# Mutational analysis of a minibinder against N-acetylmuramate alpha-1-phosphate uridylyltransferase

Target sequence: MKAMILAAGKGERMRPLTLHTPKPLVPVAGQPLIEYHLRALAAAGVTEVVINHAWLGQQIEDHLGDGSRFGLSIRYSPEGEPLETGGGIFKALPLLGDAPFLLVNGDVWTDYDFARLQAPLQGLAHLVLVDNPGHHGRGDFRLVGEQVVDGDDAPGTLTFSGISVLHPALFEGCQAGAFKLAPLLRQAMAAGKVSGEHYRGHWVDVGTLERLAEAESLIGERA

Starting binder sequence: QKTKEEKFEEAKEAFEEMLIYIWNRYNEAYRRGGLTKEARELLRLFKELYRAYEKMIEEYEEERR

This is the structural model for those sequences.
Amino acid sequence: MKAMILAAGKGERMRPLTLHTPKPLVPVAGQPLIEYHLRALAAAGVTEVVINHAWLGQQIEDHLGDGSRFGLSIRYSPEGEPLETGGGIFKALPLLGDAPFLLVNGDVWTDYDFARLQAPLQGLAHLVLVDNPGHHGRGDFRLVGEQVVDGDDAPGTLTFSGISVLHPALFEGCQAGAFKLAPLLRQAMAAGKVSGEHYRGHWVDVGTLERLAEAESLIGERA
Amino acid sequence: QKTKEEKFEEAKEAFEEMLIYIWNRYNEAYRRGGLTKEARELLRLFKELYRAYEKMIEEYEEERR
């Protein structure tokens, strides 16, 4: 199974650290954030990774190279202009192929074991959901049995972790350009084609210095 | 002669360079030995200066309104 890491964000909430360094290369506990994902994907048996980028993307390519030092083969999908998550994945589909692939939000840190996602995909997507973080109590979606449905302000919402398995068929009918992923996921949910799980381990969206410090504390506990 | 905006931007850029320098020093210390006393002191200094940086920007933005 191939994987894609989403790394095209500008990282504005991490300024000034991201003025001259792309967010995926900002160190967390001494290691670039994206390298945690690369090592975890390799440990899970992934061999091929696609990384999209835009802001300072050449630095990402220069730093990571062909991925051989991680035991990986890395290919890059440069975006140049804003495509949003859906548009960026769509542009990368020729590199990802026709089979389901792992999708990893490069902005998060987690101890989730990606090897758990090697089972065959049953529908168009499988989402890893987490407890809502303190300031995001609204959540994104609900998990009913193994099915993911829209949250719709109902009680018991969970937050999408940014970790999933997607089938390329999710993008049938899309055209090149800028568009979001969430509407495609919601259409698939309405069709009963999105499964999920609730992960109760550690997950941090590294969007601020406070959240970065939280991630560093958790990483230090596991060293 | 520099405008008020130009003077602010120069001060802001100098502050940003200092923050980036201290951040790099912190991560170098972390790579050598983790959260040692040296690393914790650099992180504390960074956090204090980062708060000052944010306050400077907020006060300038309020003055412009």
């Amino acid at each position: 199974m191939k994987a894609m890491i989403l790394a095209a964000g500008k990282g504005e909430r991490m300024r000034p650290l991201t003025l001259h360094t792309p967010k995926p290369l900002v160190p967390v506990a001494g290691q670039p954030l994206i390298e945690y994902h690369l090592r975890a994907l390799a440990a899970a048996g992934v061999t091929e990774v696609v990384i999209n980028h835009a802001w300072l993307g050449q630095q990402i390519e220069d730093h990571l190279g062909d991925g051989s030092r991680f035991g990986l083969s890395i290919r890059y999908s440069p975006e140049g202009e804003p495509l949003e998550t859906g548009g960026g994945i769509f542009k990368a589909l020729p590199l990802l192929g026709d089979a389901p692939f792992l999708l990893v939000n490069g902005d998060v840190w987690t101890d989730y074991d990606f090897a758990r996602l090697q089972a065959p995909l049953q529908g168009l997507a499988h989402l890893v959901l987490v407890d809502n973080p303190g300031h995001h109590g609204r959540g994104d979606f609900r998990l009913v049995g193994e099915q993911v449905v829209d949250g719709d302000d109902a009680p018991g919402t969970l937050t999408f972790s940014g970790i999933s398995v997607l089938h390329p068929a999710l993008f049938e009918g899309c055209q090149a350009g800028a568009f979001k992923l969430a509407p495609l996921l919601r259409q698939a949910m309405a069709a009963g084609k999105v499964s999920g799980e609730h992960y109760r381990g550690h997950w941090v969206d590294v969007g601020t210095l406070e959240r970065l410090a939280e991630a560093e504390s958790l990483i230090g506990e596991r060293a | 002669q520099k405008t008020k905006e130009e003077k602010f931007e120069e001060a802001k850029e100098a502050f940003e360079e200092m923050l980036i320098y201290i951040w790099n020093r912190y991560n170098e210390a972390y790579r050598r030995g983790g959260l040692t006393k040296e690393a914790r002191e650099l992180l504390r200094l960074f956090k204090e200066l980062y708060r000052a940086y944010e306050k400077m920007i907020e006060e300038y933005e309020e003055e412009r309104r």

The 65-residue binder faces a site on N-acetylmuramate alpha-1-phosphate uridylyltransferase built from helical residues (Pro16, Leu17, Leu209, Leu212, Glu216) and loop residues (Leu19, Pro27, Ala29, Gly30). Binder helix 1 spans most of this surface, while helix 2 meets target Leu17 and Leu209. All structures here are modeled, and every effect on binding is a prediction rather than a measurement. Each design is compared with the parent sequence, the best one up to that point.

1. Introduced into the parent sequence, Glu16Ile produces a loss in predicted binding. Binder Glu16, on helix 1, lies against target Pro16 and Leu19. Isoleucine might seem suited to these nonpolar neighbors, but the variant cannot be placed reliably, so the cause remains unclear.

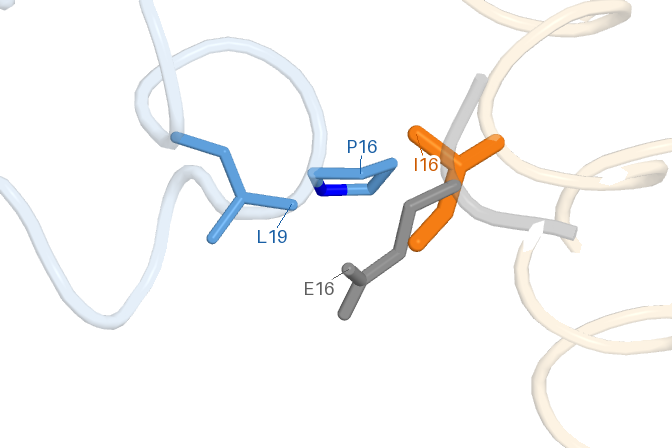
Glu16Ile beside target Pro16 and Leu19, with the old side chain gray, the new one orange and target residues blue. Throughout, dashed lines are the polar contacts of just the one model drawn; the text follows the consensus of the predictions, so the two can differ.

2. With Tyr30Gln on the binder, modeled affinity decreases. Tyr30, on helix 1, rests on target Ala29, whereas the variant has no dependable binding mode. A flexible, polar amide probably covers this small nonpolar residue less well than a ring does.

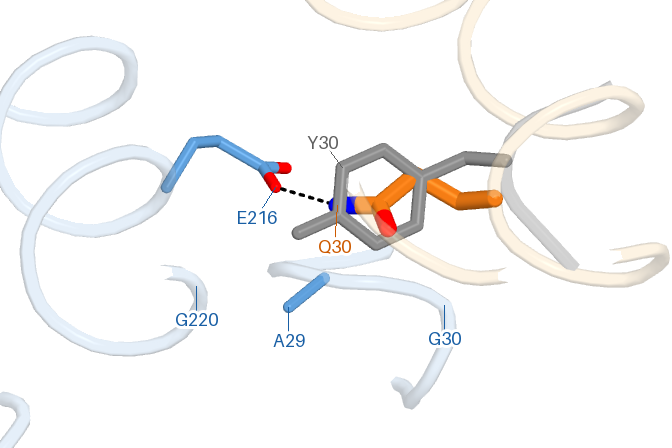
Tyr30Gln with target Ala29, Gly30, Glu216 and Gly220.

3. According to the model, Asn27Gln + Arg31Thr + Phe46Asp + Tyr50Gln likely diminishes binding greatly. In the parent sequence, Asn27 touches target Pro27 and hydrogen-bonds to the backbone of target Gly30, which binder Arg31 also contacts. On helix 2, Phe46 covers target Leu17 and Leu209, and Tyr50 shares the latter. The variant's placement is uncertain. Replacing rings with charged or polar groups beside leucines is a plausible cause, although no mutation is tested alone.

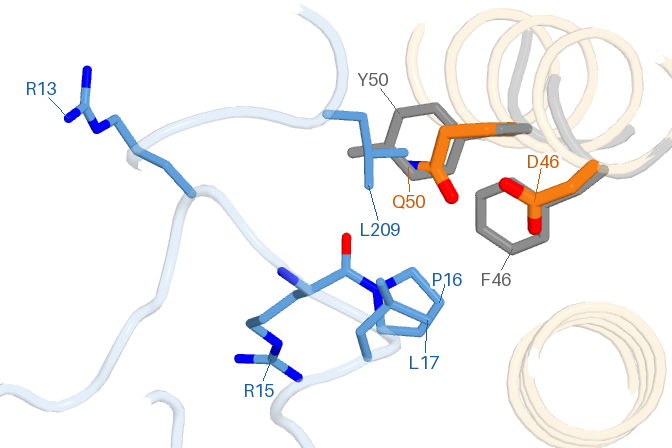
Tyr50Gln and Phe46Asp, overlaid on the parent pose, near target Pro16, Leu17 and Leu209.

4. Glu16Leu produces a large loss in predicted binding. As with isoleucine, no reliable arrangement replaces the glutamate's contact with target Pro16 and Leu19. Greater hydrophobicity alone does not appear to suit this position.

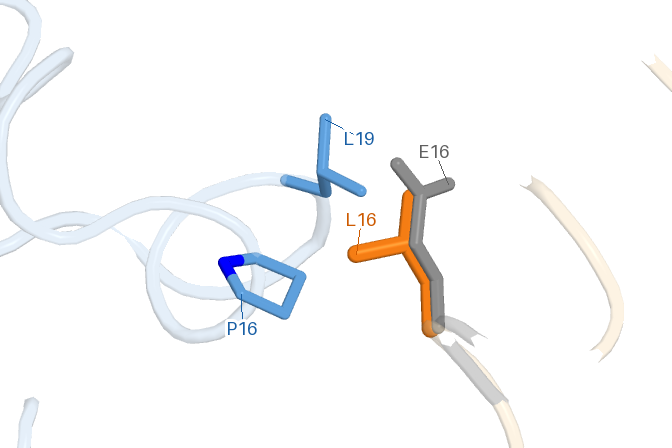
Glu16Leu, overlaid on the parent pose, with target Pro16 and Leu19.

5. With Trp23Tyr, computed affinity increases, and the mutation is carried forward. Tryptophan at this helix 1 position sits against target Leu17 and Leu212. Tyrosine keeps those contacts, reaches target Pro27, and hydrogen-bonds to both the Pro27 backbone and target Glu216. The gain probably comes from a ring that still covers the leucines while presenting a hydroxyl to nearby polar groups.

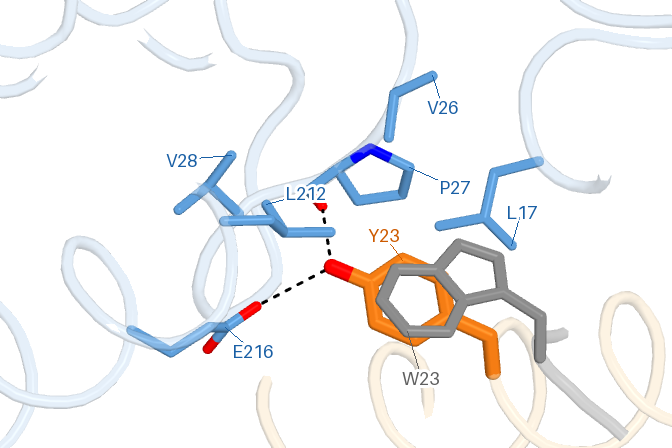
Trp23Tyr among target Leu17, Pro27, Leu212 and Glu216.

6. The model suggests that Glu16Tyr + Tyr26Phe + Tyr30Met + Tyr50Phe sharply diminishes binding. The original residues contact target Pro16 and Leu19, Glu216, Ala29 and Gly30, and Leu209, respectively, and the variant yields no trustworthy complex. Phenylalanine lacks the hydroxyl with which binder Tyr26 can bond to target Glu216, but the other mutations may contribute as much.

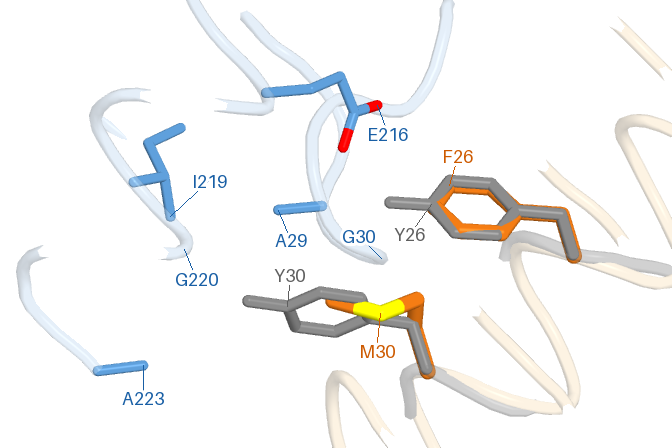
Tyr30Met and Tyr26Phe, overlaid on the parent pose, near target Ala29, Gly30 and Glu216.

7. Introduced into the parent sequence, Tyr30Trp produces essentially no change in predicted binding. Tryptophan retains the tyrosine's contacts with target Ala29 and Gly30, adds a hydrogen bond to the Ala29 backbone and extends to target Gly220. The larger ring fits, but its extra contacts bring no clear benefit, and Tyr30 stays.

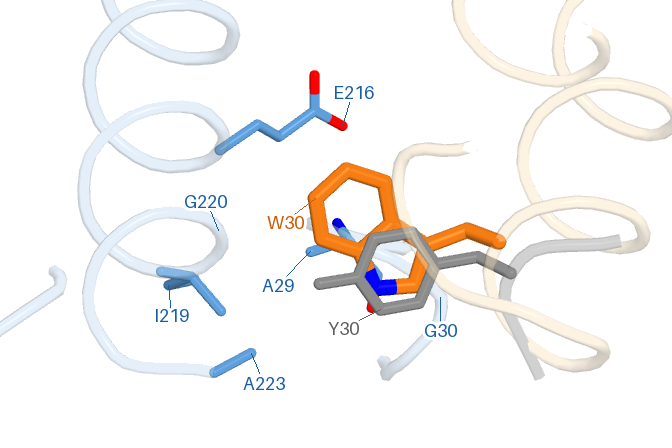
Tyr30Trp with target Ala29, Gly30 and Gly220.

8. With Lys47Phe, modeled affinity increases greatly, and this design becomes the parent sequence. Lys47, on helix 2, has no stable contact with the target, whereas phenylalanine lies against target Leu209 and Ala213. Elsewhere, binder Leu35 now meets target Gly220, and binder Leu43 meets target Glu216. The ring probably buries an unused nonpolar patch and helps seat the binder along this helical stretch.

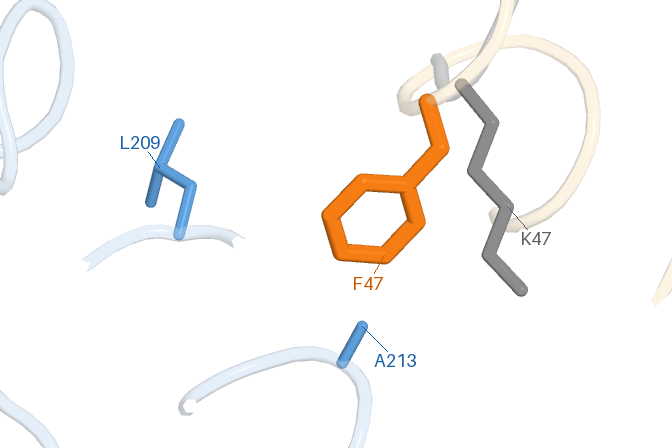
Lys47Phe beside target Leu209 and Ala213.

9. By the model's account, Asn27Thr likely has little effect on binding, and it is not kept. Threonine still touches target Pro27 and Gly30 but loses the asparagine's hydrogen bond to the Gly30 backbone. That bond seems dispensable when the packing is preserved.

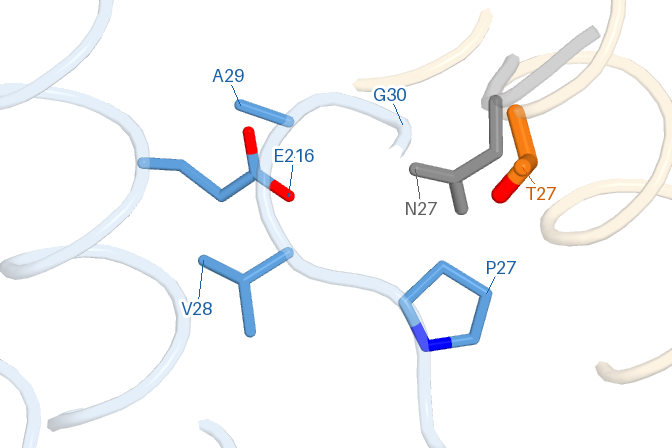
Asn27Thr with target Pro27, Val28, Ala29 and Gly30.

10. Glu17Gln + Ile20Val + Leu35Phe + Phe46Leu produces a large loss in predicted binding. In the parent sequence, Glu17 hydrogen-bonds to target His20, Ile20 touches target Pro16, loop residue Leu35 meets target Gly220, and Phe46 covers target Leu17 and Leu209. The variant has no well-defined position on the target. Smaller side chains at binder positions 20 and 46 may loosen the packing, or a ring at 35 may crowd it, but these effects cannot be separated.

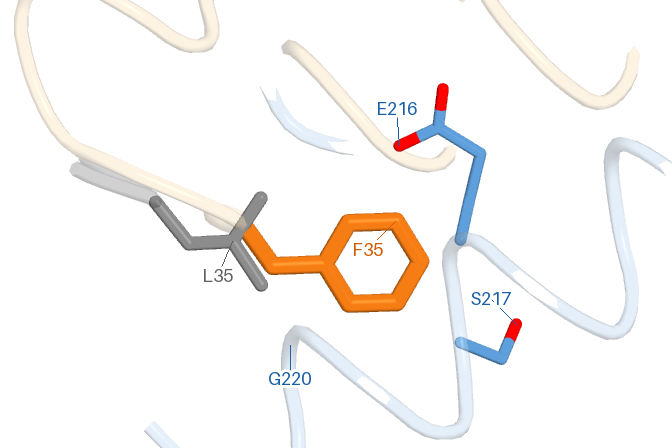
Leu35Phe near target Glu216, Ser217 and Gly220.

11. With Glu54Arg, computed affinity roughly matches that of the parent sequence, which is retained. Glu54, on helix 2, lies near the similarly charged target Glu210. Arginine removes this potential repulsion but finds no lasting partner, and binder Glu17 loses its hydrogen bond to target His20. The changes may offset each other, or both may be minor.

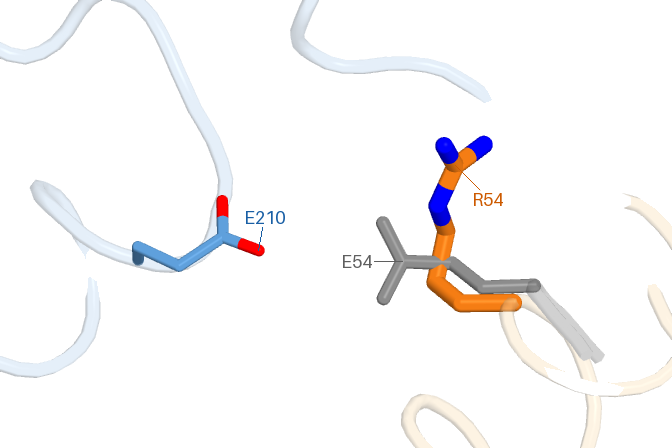
Glu54Arg beside target Glu210.

12. According to the model, Tyr23Ile + Asn27Ile + Tyr30Thr + Phe47Trp likely diminishes binding severely. Isoleucine side chains cannot reproduce the hydrogen bonds from binder Tyr23 to target Pro27 and Glu216, or from binder Asn27 to target Gly30. The design also removes the ring over target Ala29 and enlarges the one against target Leu209 and Ala213. No reliable complex emerges, and the loss cannot be assigned to one mutation.

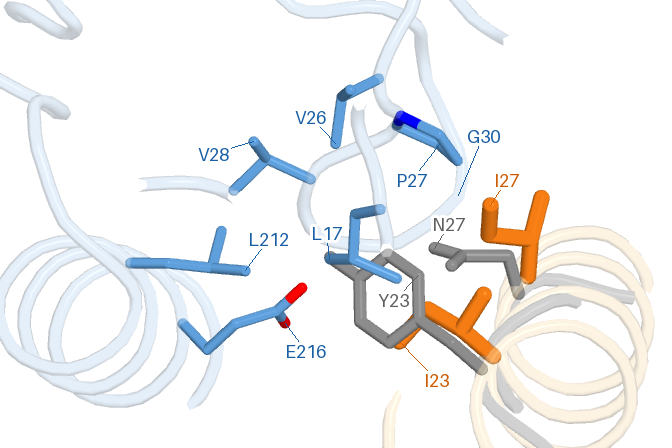
Tyr23Ile and Asn27Ile, overlaid on the parent pose, among target Leu17, Pro27, Gly30, Leu212 and Glu216.

13. Leu35Gln produces no appreciable change in predicted binding and is not carried forward. Glutamine rests on target Gly220 as leucine does, suggesting that this binder loop position does not require a hydrophobic side chain.

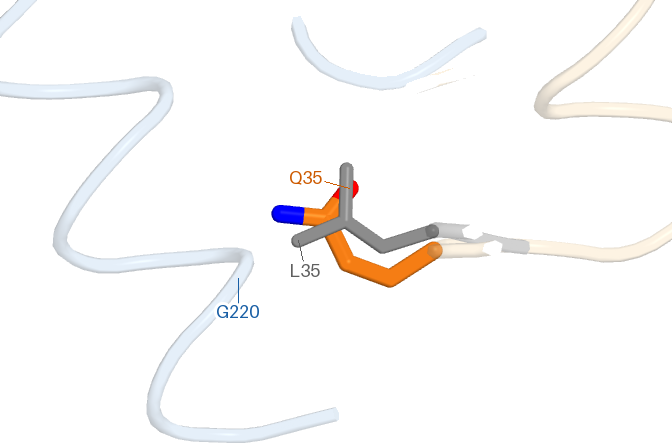
Leu35Gln beside target Gly220.

14. With Tyr26Lys + Tyr30Trp + Leu43Met + Glu59Asp, modeled affinity increases, and all four mutations are carried forward. Binder Lys26 replaces the tyrosine's hydrogen bond to target Glu216 with a salt bridge. Trp30 keeps contact with target Ala29 and exchanges target Gly30 for Glu216 and Gly220. Met43 only grazes target Leu212, Ala213 and Glu216, where leucine rested on Glu216, and binder position 59 still makes no lasting contact. Binder Phe47 also reaches target Glu210. Binder Tyr23 shifts its packing from target Pro27 to Val26 and loses its bond to Glu216, while binder Glu17 loses its bond to target His20. The salt bridge is a plausible source of the gain, since Tyr30Trp alone is neutral in design 7, but no design isolates it.

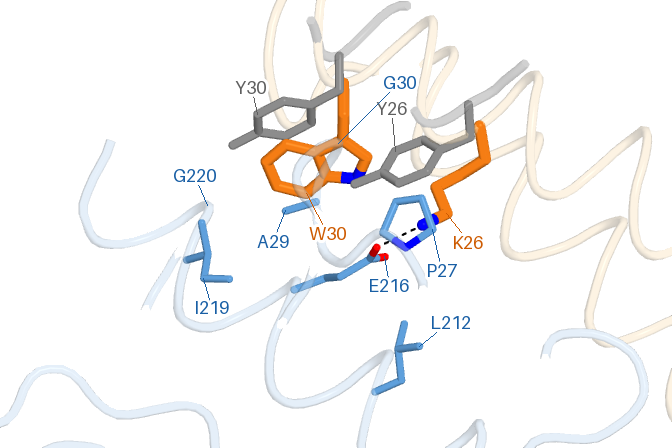
Tyr30Trp and Tyr26Lys with target Ala29, Gly30, Glu216 and Gly220.

15. The model indicates that Ile20Trp likely leaves binding about the same, and it is not kept. Ile20, on helix 1, only brushes target Pro16 and Leu17, while tryptophan lies against target Leu17 and Thr21. Binder Trp30 additionally reaches target Ile219, and binder Tyr53 reaches target Pro16. The contacts do not explain why no gain follows.

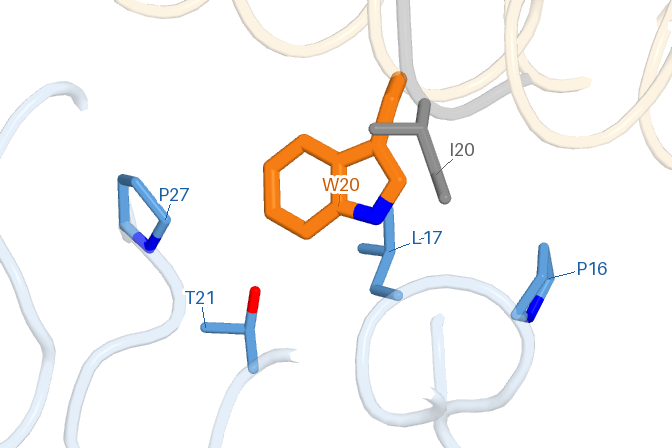
Ile20Trp near target Pro16, Leu17, Thr21 and Pro27.

16. Introduced into the parent sequence, Glu16Lys produces a loss in predicted binding. Lysine contacts target Pro16 and Leu19 just as glutamate does, so the contacts leave the loss unexplained. Together with the isoleucine and leucine results, it suggests that the acidic group matters, perhaps through longer-range electrostatics or an effect on the binder's own helix.

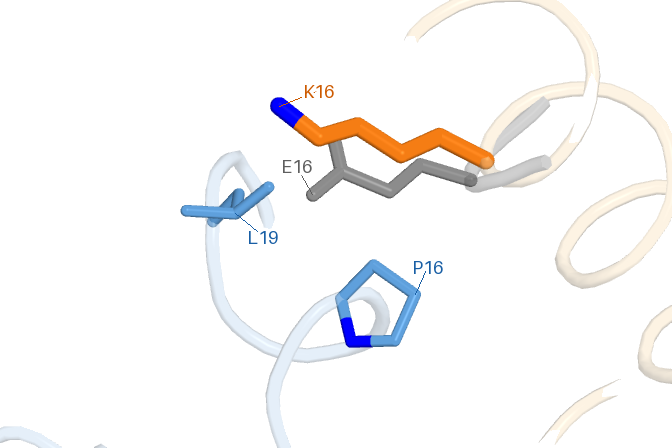
Glu16Lys beside target Pro16 and Leu19.

Design 14 is the best overall. It carries Trp23Tyr + Tyr26Lys + Tyr30Trp + Leu43Met + Lys47Phe + Glu59Asp, has a confidently modeled interface and is predicted to bind far better than the starting binder.

Final binder sequence: QKTKEEKFEEAKEAFEEMLIYIYNRKNEAWRRGGLTKEARELMRLFFELYRAYEKMIEDYEEERR

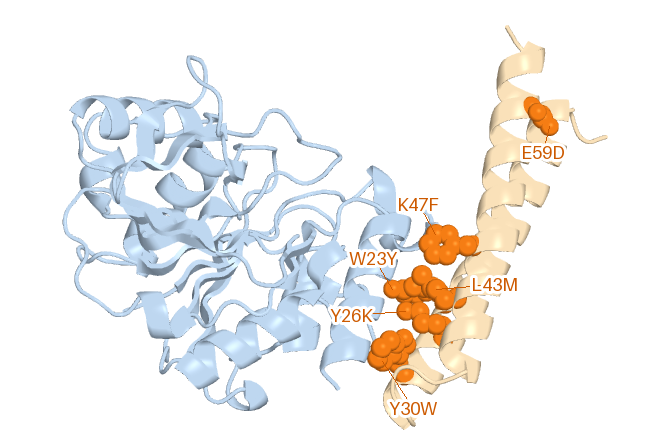
The final complex, with the target pale blue, the binder pale orange and side chains that differ from the start as orange spheres.

The predictions favor a binder that covers the target's nonpolar patches with aromatic rings and offers polar groups at their edges. The clearest preferences are phenylalanine at binder position 47, against target Leu209 and Ala213, and tyrosine at 23, against target Leu17 and Leu212 and bonded to the target Pro27 backbone. Binder position 30 favors tyrosine or tryptophan over target Ala29, and position 16 favors glutamate beside target Pro16 and Leu19. Binder Lys26, paired with target Glu216, and the Phe46 and Tyr50 rings around target Leu209 also appear useful, although they are tested only in combinations.

Binder positions 20, 27, 35 and 54 each tolerate the single mutation tried, so an added contact or a removed repulsion need not improve predicted binding. The predictions disfavor isoleucine, leucine or lysine at binder position 16, glutamine at 30, and combinations that strip rings and hydrogen-bonding groups from several central interface positions at once.